The target was a peptidase M15B domain-containing protein from Clostridiaceae, possibly a single domain of it. Its site comprised one face of a helix, an adjacent strand and the surrounding loops, and the binder was a nanobody. All structures and binding effects described here were computed, and none was measured.

Target sequence: MLNEKTREAAVLFLRIAEDQGLEVMITETYRTQERQDYLYEQGRTRPGQVVTWTRNSQHTKRNAFDIAKNVRGEEYSDKEFFRKAAEIGEMIGLEAGYFWGDGKQDMPHFQMNRFGRIYYPEGYE

Starting nanobody: DVQLQASGGGSVQAGGSLRLSCVASQNIEDFIPMGWYRQVPGSQRERVALILEDYTKYAGSVEGRFTISRDNAKNSIYLQMNNLKPEDSAVYYCRANDAGGYWGQGTQVTVSS

Co-folded model of the target and the binder:
């Protein structure tokens, strides 16, 4: 479950994405702190590839959601889908993990920016 | 993870109505889009209707005749199909736009001329 402001942004995001022909699936919204700590340990104290760089995920604060393309077998392979989704998210006030640099790109990830402001494009007010 | 079961199909004369129901096996957050799809043998599934809170979208071929609705208390969505035409004959499926992605069994709608 998302907090109220982030939920409002997610709904707006999904409306715009739908109108632009993007078939979006929501894959994750809330993550327990216990689960986040477990994931953080992969590639550090546990073997495996590093999958997160923080113990303080916005998912544990109900401020983030992840997406995929809603097409079986193509969920994560269409980079153009994710780029377009990221541009929509950034336009309305979401921070898109797609644009995170320094090897920290998290293509599916969106979170509410720290100011909590949502910008409604013309026609979506 | 989430299983969806569609029901309410049947045979009806052209111009008639049917109401399809879809129940989820567990609670689905109300901001997750849900939809109705249909498939004629030999064709790809097409989305017929989508609902996201108050926002709805319909395929052009059914707009004005079909209405999608959602009852979160019952973990269900519905498709009211009015003024049915033979070309609406298909197997109808429901799906939530979440990580479940799983197609359950559909329900057959057959419209006679």
């Amino acid at each position: 479950m998302l907090n109220e402001k982030t939920r409002e942004a997610a709904v707006l995001f999904l409306r715009i994405a739908e109108d632009q022909g993007l078939e979006v699936m929501i894959t994750e919204t809330y993550r327990t702190q216990e689960r986040q700590d477990y994931l953080y340990e992969q590639g550090r104290t546990r073997p495996g590839q590093v999958v997160t760089w923080t113990r303080n995920s916005q998912h544990t604060k109900r401020n983030a959601f992840d997406i995929a393309k809603n097409v079986r077998g193509e969920e994560y392979s269409d980079k153009e889908f994710f780029r377009k989704a990221a541009e929509i998210g950034e336009m309305i006030g979401l921070e898109a993990g797609y644009f995170w640099g320094d090897g920290k790109q998290d293509m599916p990830h969106f979170q509410m920016n720290r100011f909590g402001r949502i910008y409604y494009p013309e026609g979506y007010e | 993870d989430v299983q969806l079961q569609a029901s309410g199909g049947g045979s009806v004369q052209a111009g008639g109505s049917l109401r399809l129901s879809c129940v989820a096996s567990q609670n689905i957050e109300d901001f997750i889009p849900m939809g109705w799809y249909r498939q004629v043998p030999g064709s790809q599934r097409e989305r017929v209707a989508l609902i996201l809170e108050d926002y709805t979208k319909y395929a052009g071929s059914v707009e004005g005749r079909f209405t999608i609705s959602r009852d979160n208390a019952k973990n269900s969505i519905y498709l009211q199909m009015n003024n049915l035409k033979p070309e609406d004959s298909a197997v109808y499926y429901c799906r939530a736009n979440d990580a479940g992605g799983y197609w359950g069994q559909g329900t057959q709608v057959t419209v006679s001329s």

Numbering is sequential along each chain and follows no antibody scheme. At the start, the binder's CDR1 set F31 against target L2, R7, I26 and T29. CDR2 lay along the target helix from R7 to D19, while N97 and A99 in CDR3 made backbone hydrogen bonds with I26 on the target strand. Each candidate was built from and compared with the current lead, initially this starting design.

The I32L swap in CDR1 was predicted to compromise affinity for the target. Binder I32 had rested on target I26, whereas the leucine variant could not be placed with confidence. Moving the side chain's branch point may have disturbed the loop, but there were no reliable new contacts to check this against. The swap was dropped.

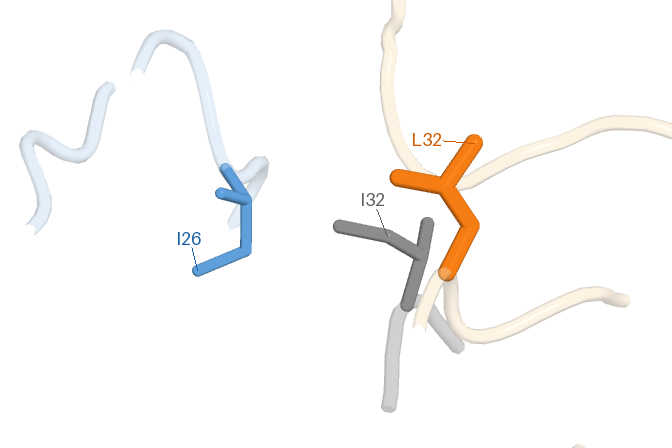
I32L overlaid on the earlier pose near target I26, with the old side chain gray, the new one orange and the target blue. Throughout, dashed lines are the polar contacts of just the one model drawn; the text follows the consensus of the predictions, so the two can differ.

Variant F31W, also in CDR1, gave a predicted affinity gain. The tryptophan kept target I26 and T29, left L2 and R7, and reached T27. The pose shifted, separating binder E29 from target M1, D30 from R7, and I32 from I26. The broader ring may have covered the strand well enough to outweigh those losses. This candidate became the current lead.

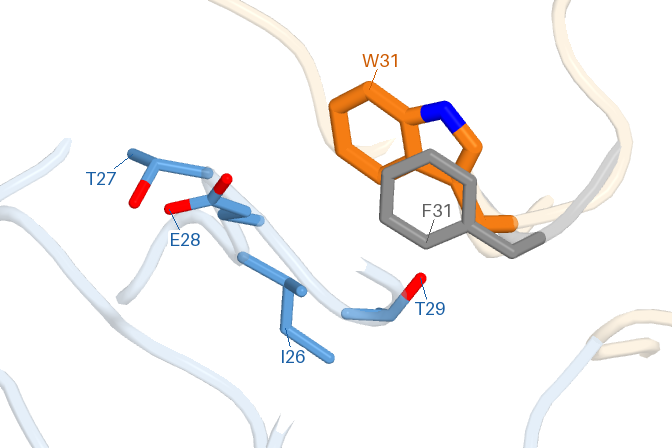
F31W beside target I26, T27, E28 and T29, overlaid in the new pose.

In this W31 binder, I32L reduced predicted binding. The isoleucine no longer had a steady target partner, and leucine reached target I26 in a shifted pose. That added contact did not explain the loss, and I32 stayed.

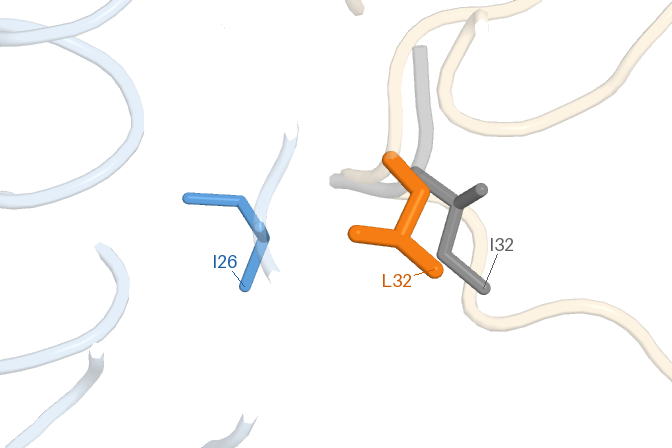
I32L beside target I26, overlaid in the new pose.

The G101D swap in CDR3 compromised modelled affinity. The glycine had only grazed target N70; aspartate lay against target M25, while the binder moved and its W31 lost target T29. A charge beside methionine, or reduced loop flexibility, could have been responsible. G101 was retained.

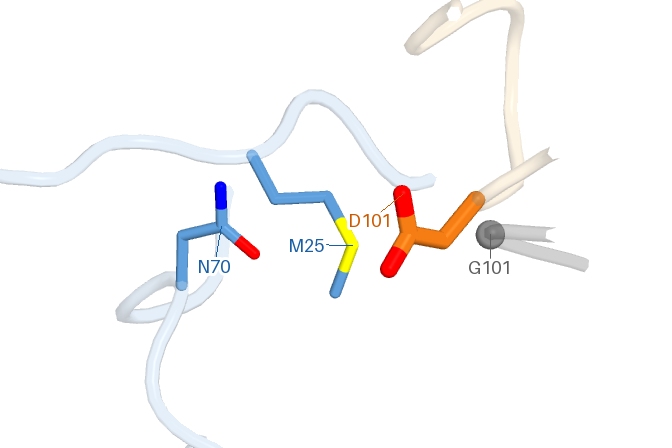
G101D with target M25 and N70, overlaid in the new pose.

Pairing I32L with P33Q in CDR1 led to a predicted affinity loss. L32 met target R7, and Q33 kept proline's contact with target L14 while hydrogen bonding to the backbone of V24 and I26. In the altered pose, binder D30 and W31 gained bonds to target R7, but W31 left I26 and T29. The new bonds may not have repaid that lost packing, though the blame could not be divided between the swaps. Neither was kept.

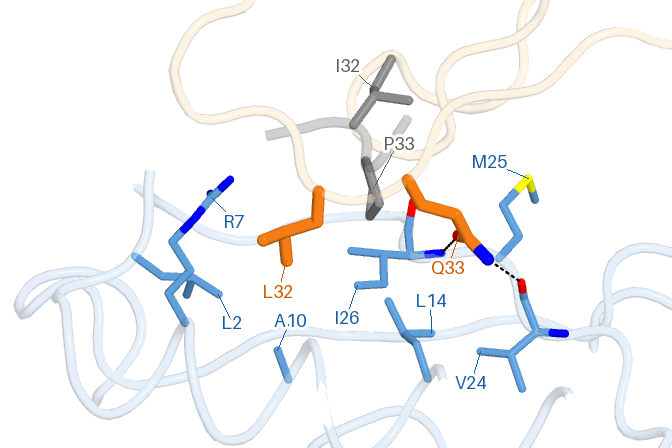
I32L and P33Q among target R7, L14, V24, M25 and I26.

In the current lead, L52V reduced computed binding. L52 in CDR2 had sat against R7 and V11 on the target helix, whereas valine only brushed V11 and L14 after the binder shifted. The shorter side chain probably filled this space less well, and leucine stayed.

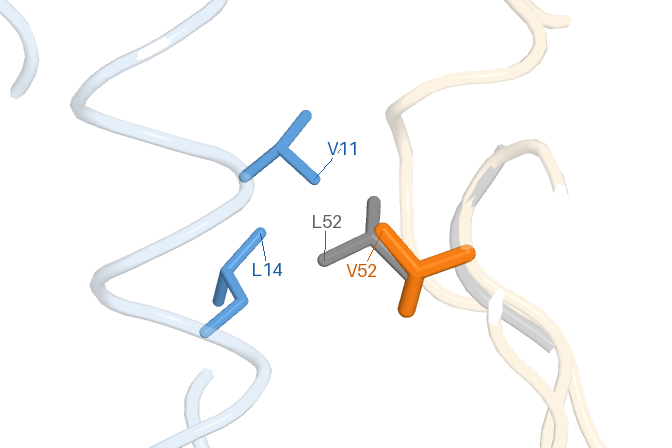
L52V facing target V11 and L14, overlaid in the new pose.

The D54T swap in CDR2 was predicted to compromise affinity severely. D54 had made only marginal contact with target R7, yet the threonine variant had no dependable pose. Lost attraction to the arginine or a changed loop shape was plausible, but so light a contact did not explain the size of the effect. D54 was kept.

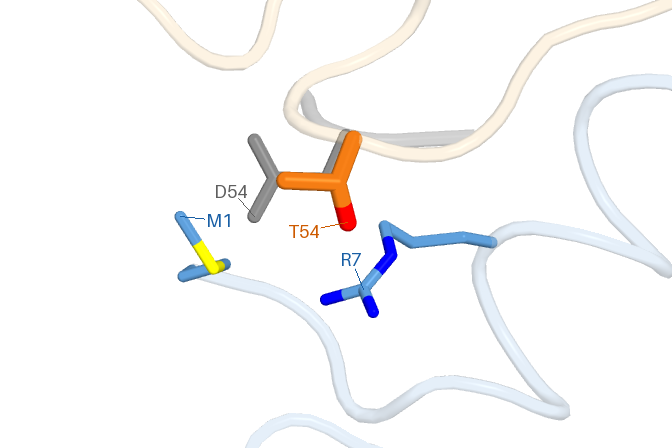
D54T near target M1 and R7, overlaid on the earlier pose.

The variant combining I32L and L52V showed a predicted affinity loss. With the pose shifted, L32 gained target R7 and L14, and V52 sat on V11 and L14 in place of leucine's R7 and V11. Binder R45 also came close to target R72, a possible source of repulsion. Each swap had already lost alone, and the pair was set aside too.

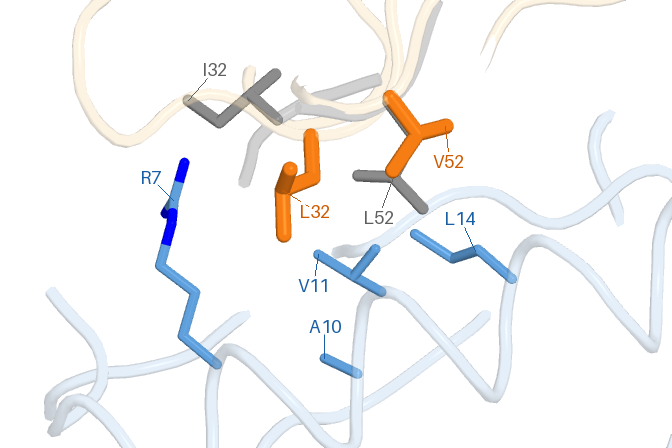
I32L and L52V with target R7, A10, V11 and L14, overlaid in the new pose.

In the same lead, L52K sharply reduced predicted binding. Leucine's packing against target R7 and V11 gave way to an uncertain pose. Lysine would have brought positive charge next to an arginine and a nonpolar valine, a likely mismatch, and it was not adopted.

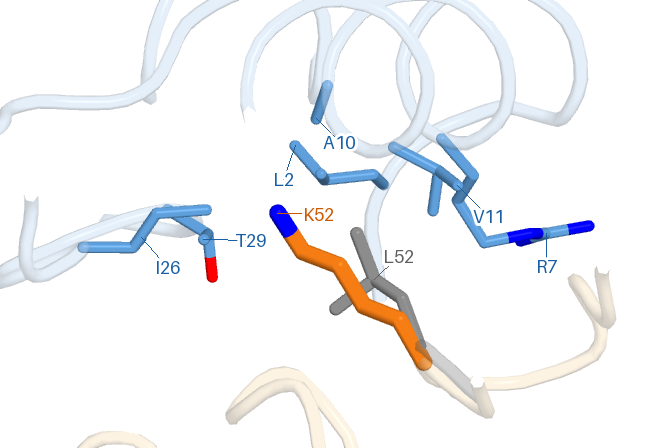
L52K near target R7, A10, V11 and I26, overlaid on the earlier pose.

The N97L swap in CDR3 greatly compromised computed affinity. The asparagine had been hydrogen bonding to the backbone of target V24 and I26, and the variant could not be positioned reliably. Leucine's side chain cannot make those bonds and apparently offered nothing sufficient in exchange. The current lead stood.

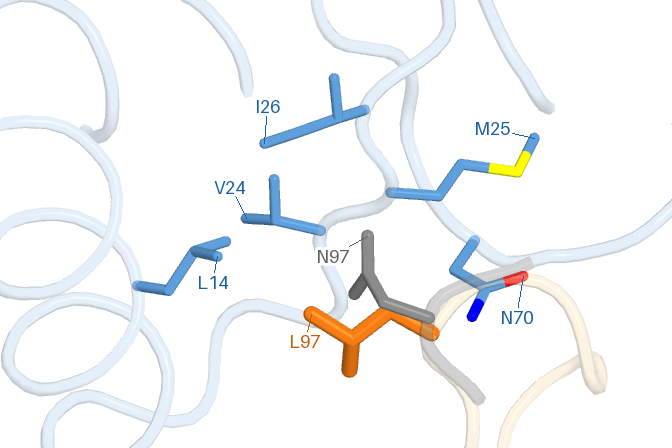
N97L among target L14, V24, M25, I26 and N70.

Variant L52F produced a large predicted affinity loss. No trustworthy pose replaced the one in which leucine touched target R7 and V11. Since valine, lysine and phenylalanine had all fared worse, this position seemed to depend on leucine's size and shape as well as its nonpolar character. L52 remained.

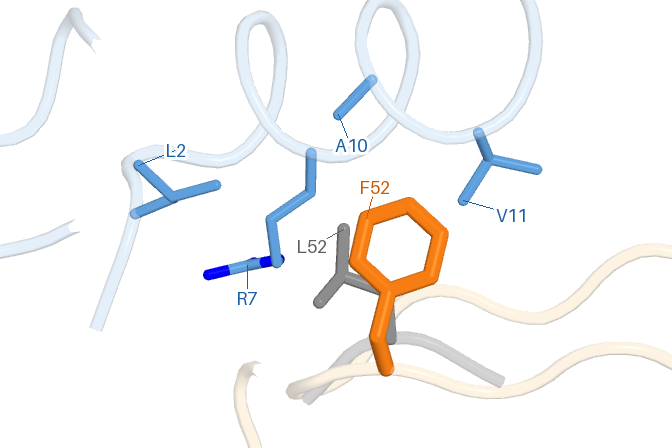
L52F near target L2, R7, A10 and V11, overlaid on the earlier pose.

In this binder, D98N in CDR3 boosted predicted binding. The backbone of D98 had hydrogen bonded to target N70. N98 merely skimmed target M25, while the backbone of binder N97 took up a bond to N70. Removing the charge may have helped the loop settle, although the contacts gave no clear reason. D98N joined F31W in the current lead.

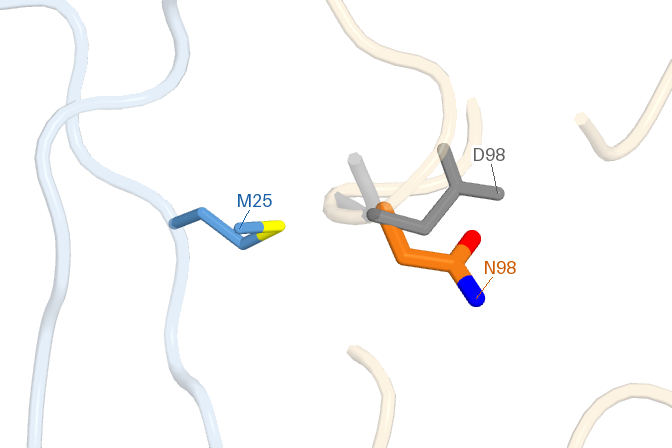
D98N beside target M25.

The W31R and N97R swaps together compromised modelled affinity. R31 kept target T27 but exchanged packing on I26 for a hydrogen bond to its backbone. R97 formed a salt bridge with target E18, giving up asparagine's contacts with V24, M25, I26 and N70, and binder L52 moved from target R7 to I26. The salt bridge apparently did not cover the combined cost, and both swaps were dropped.

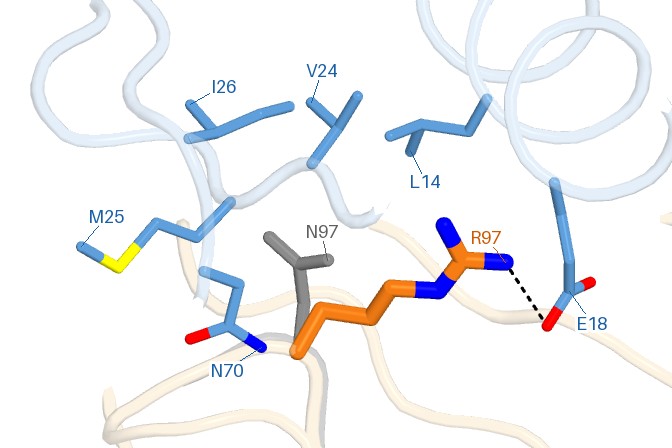
N97R with target L14, E18, V24, M25, I26 and N70.

The reversion W31F brought a large predicted affinity loss. Tryptophan had covered target I26 and T27, and with phenylalanine the binder had no convincing placement. This agreed with the earlier gain from F31W and suggested that the larger ring helped anchor the binder on the strand. W31 stayed.

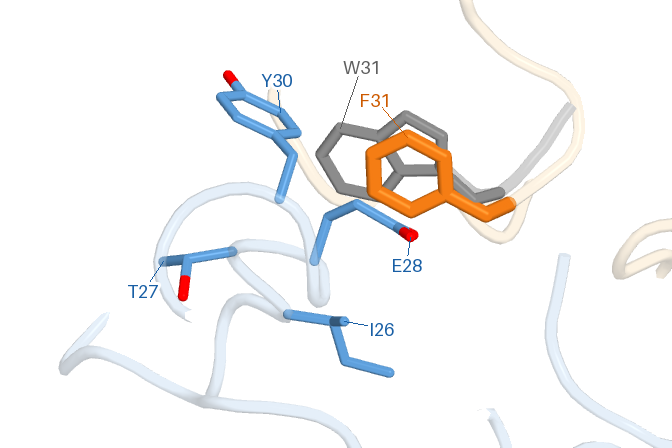
W31F near target I26, T27, E28 and Y30, overlaid on the earlier pose.

In the current lead, N97F with G100S boosted computed binding. F97 gave up asparagine's side-chain bonds but paired its backbone with target I26 and laid its ring on L14. S100 kept glycine's backbone bond to target N70 and added a bond to the backbone of R72. The ring may have supplied packing that leucine at 97 could not, but neither swap was tested alone. Both were carried forward.

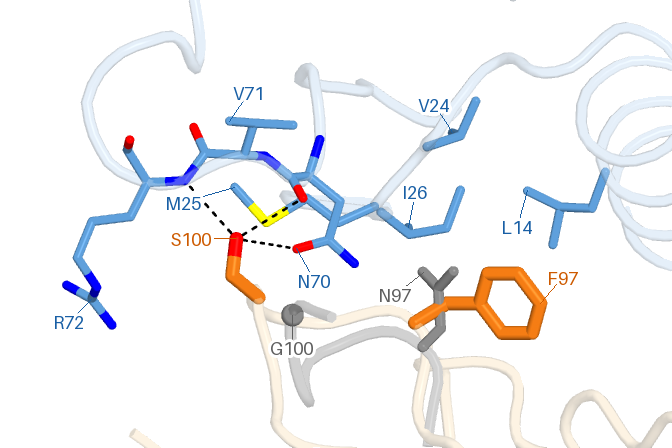
N97F and G100S with target L14, I26, N70 and R72.

The P33E swap in CDR1 was predicted to compromise affinity heavily. Proline had nestled against target L14 and I26; glutamate instead touched M25 and bonded to the I26 backbone. As the pose changed, binder F97 gained target T27, but W31 lost I26, T27 and E28. As in the candidate containing P33Q, a longer polar residue here seemed to dislodge the tryptophan. P33 was retained.

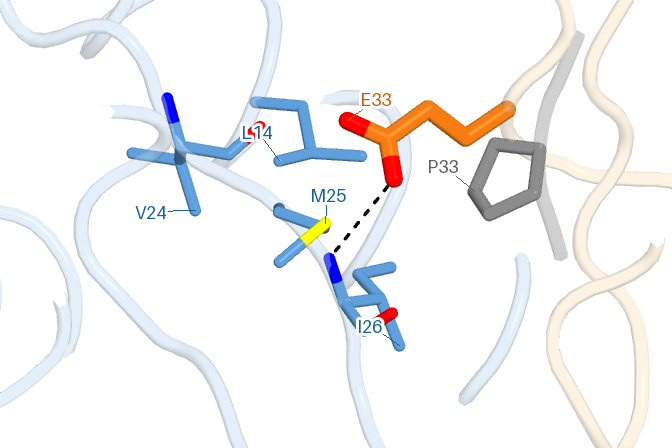
P33E among target L14, V24, M25 and I26.

The variant with L50E in CDR2 and N98L in CDR3 suffered a large predicted affinity loss. L50 had leaned on target V11 and R15, N98 had lightly touched M25 and I26, and the new pose was unreliable. Placing a charge in the packing against the helix was a plausible cause, even with R15 nearby, but N98L could also have contributed. Neither was kept.

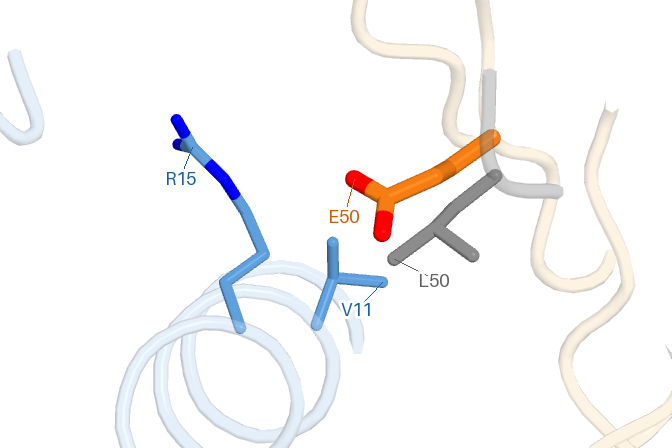
L50E facing target V11 and R15.

In this binder, F97N with S100L strongly reduced predicted binding. N97 kept the backbone pairing with target I26 and bonded to N70 but lacked the ring's contact with L14. L100 lost serine's bonds to target N70 and R72 and found no lasting partner. Binder W31 also left target E28, and binder L50 and K57 left V11, suggesting a wider loosening. The pair was discarded.

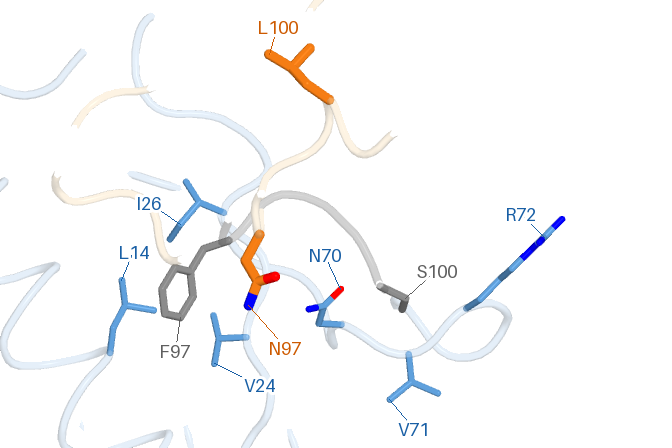
F97N and S100L with target L14, I26, N70 and R72.

The best design overall carried F31W, N97F, D98N and G100S. It was predicted to bind far better than the start, with a confidently modelled interface.

Final sequence: DVQLQASGGGSVQAGGSLRLSCVASQNIEDWIPMGWYRQVPGSQRERVALILEDYTKYAGSVEGRFTISRDNAKNSIYLQMNNLKPEDSAVYYCRAFNASGYWGQGTQVTVSS

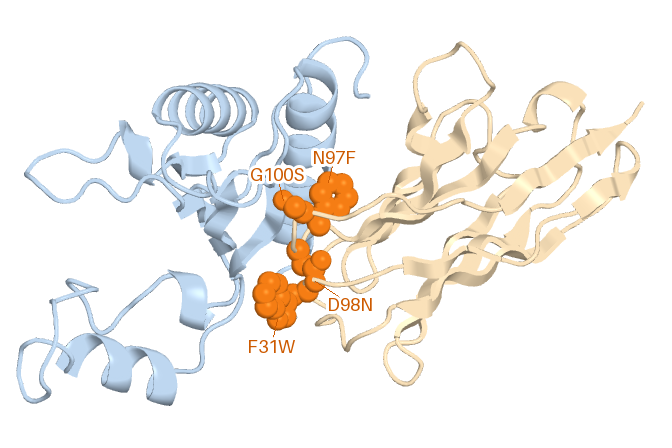
The whole final complex, with the target pale blue, the binder pale orange and the side chains changed from the start as orange spheres.

The predictions favored a binder that held the target's strand, helix and N70 loop together. On the strand, they favored tryptophan at binder position 31, spanning target I26 to T29, with compact P33 against L14 and I26. In CDR3, they preferred neutral asparagine to aspartate at 98, and the combination of aromatic F97 on target L14 with small, polar S100 bonding to N70 and R72.

Along the helix, the favored design kept leucines at 50 and 52 around target V11. Complementary charges bordered this packing: binder E53 and D54 met target R7, binder R47 met E18 and D19, and farther out binder R95 met E23 and binder D1 met R72. Of these charged positions, only 54 was varied.

The predictions argued against a smaller, bulkier or positive side chain at binder position 52, a smaller ring at 31, leucine at 32 or 97, threonine at 54, and acidic residues at 33 or 101. They also disfavored candidates that gained hydrogen bonds or a salt bridge while giving up tryptophan's packing on the strand.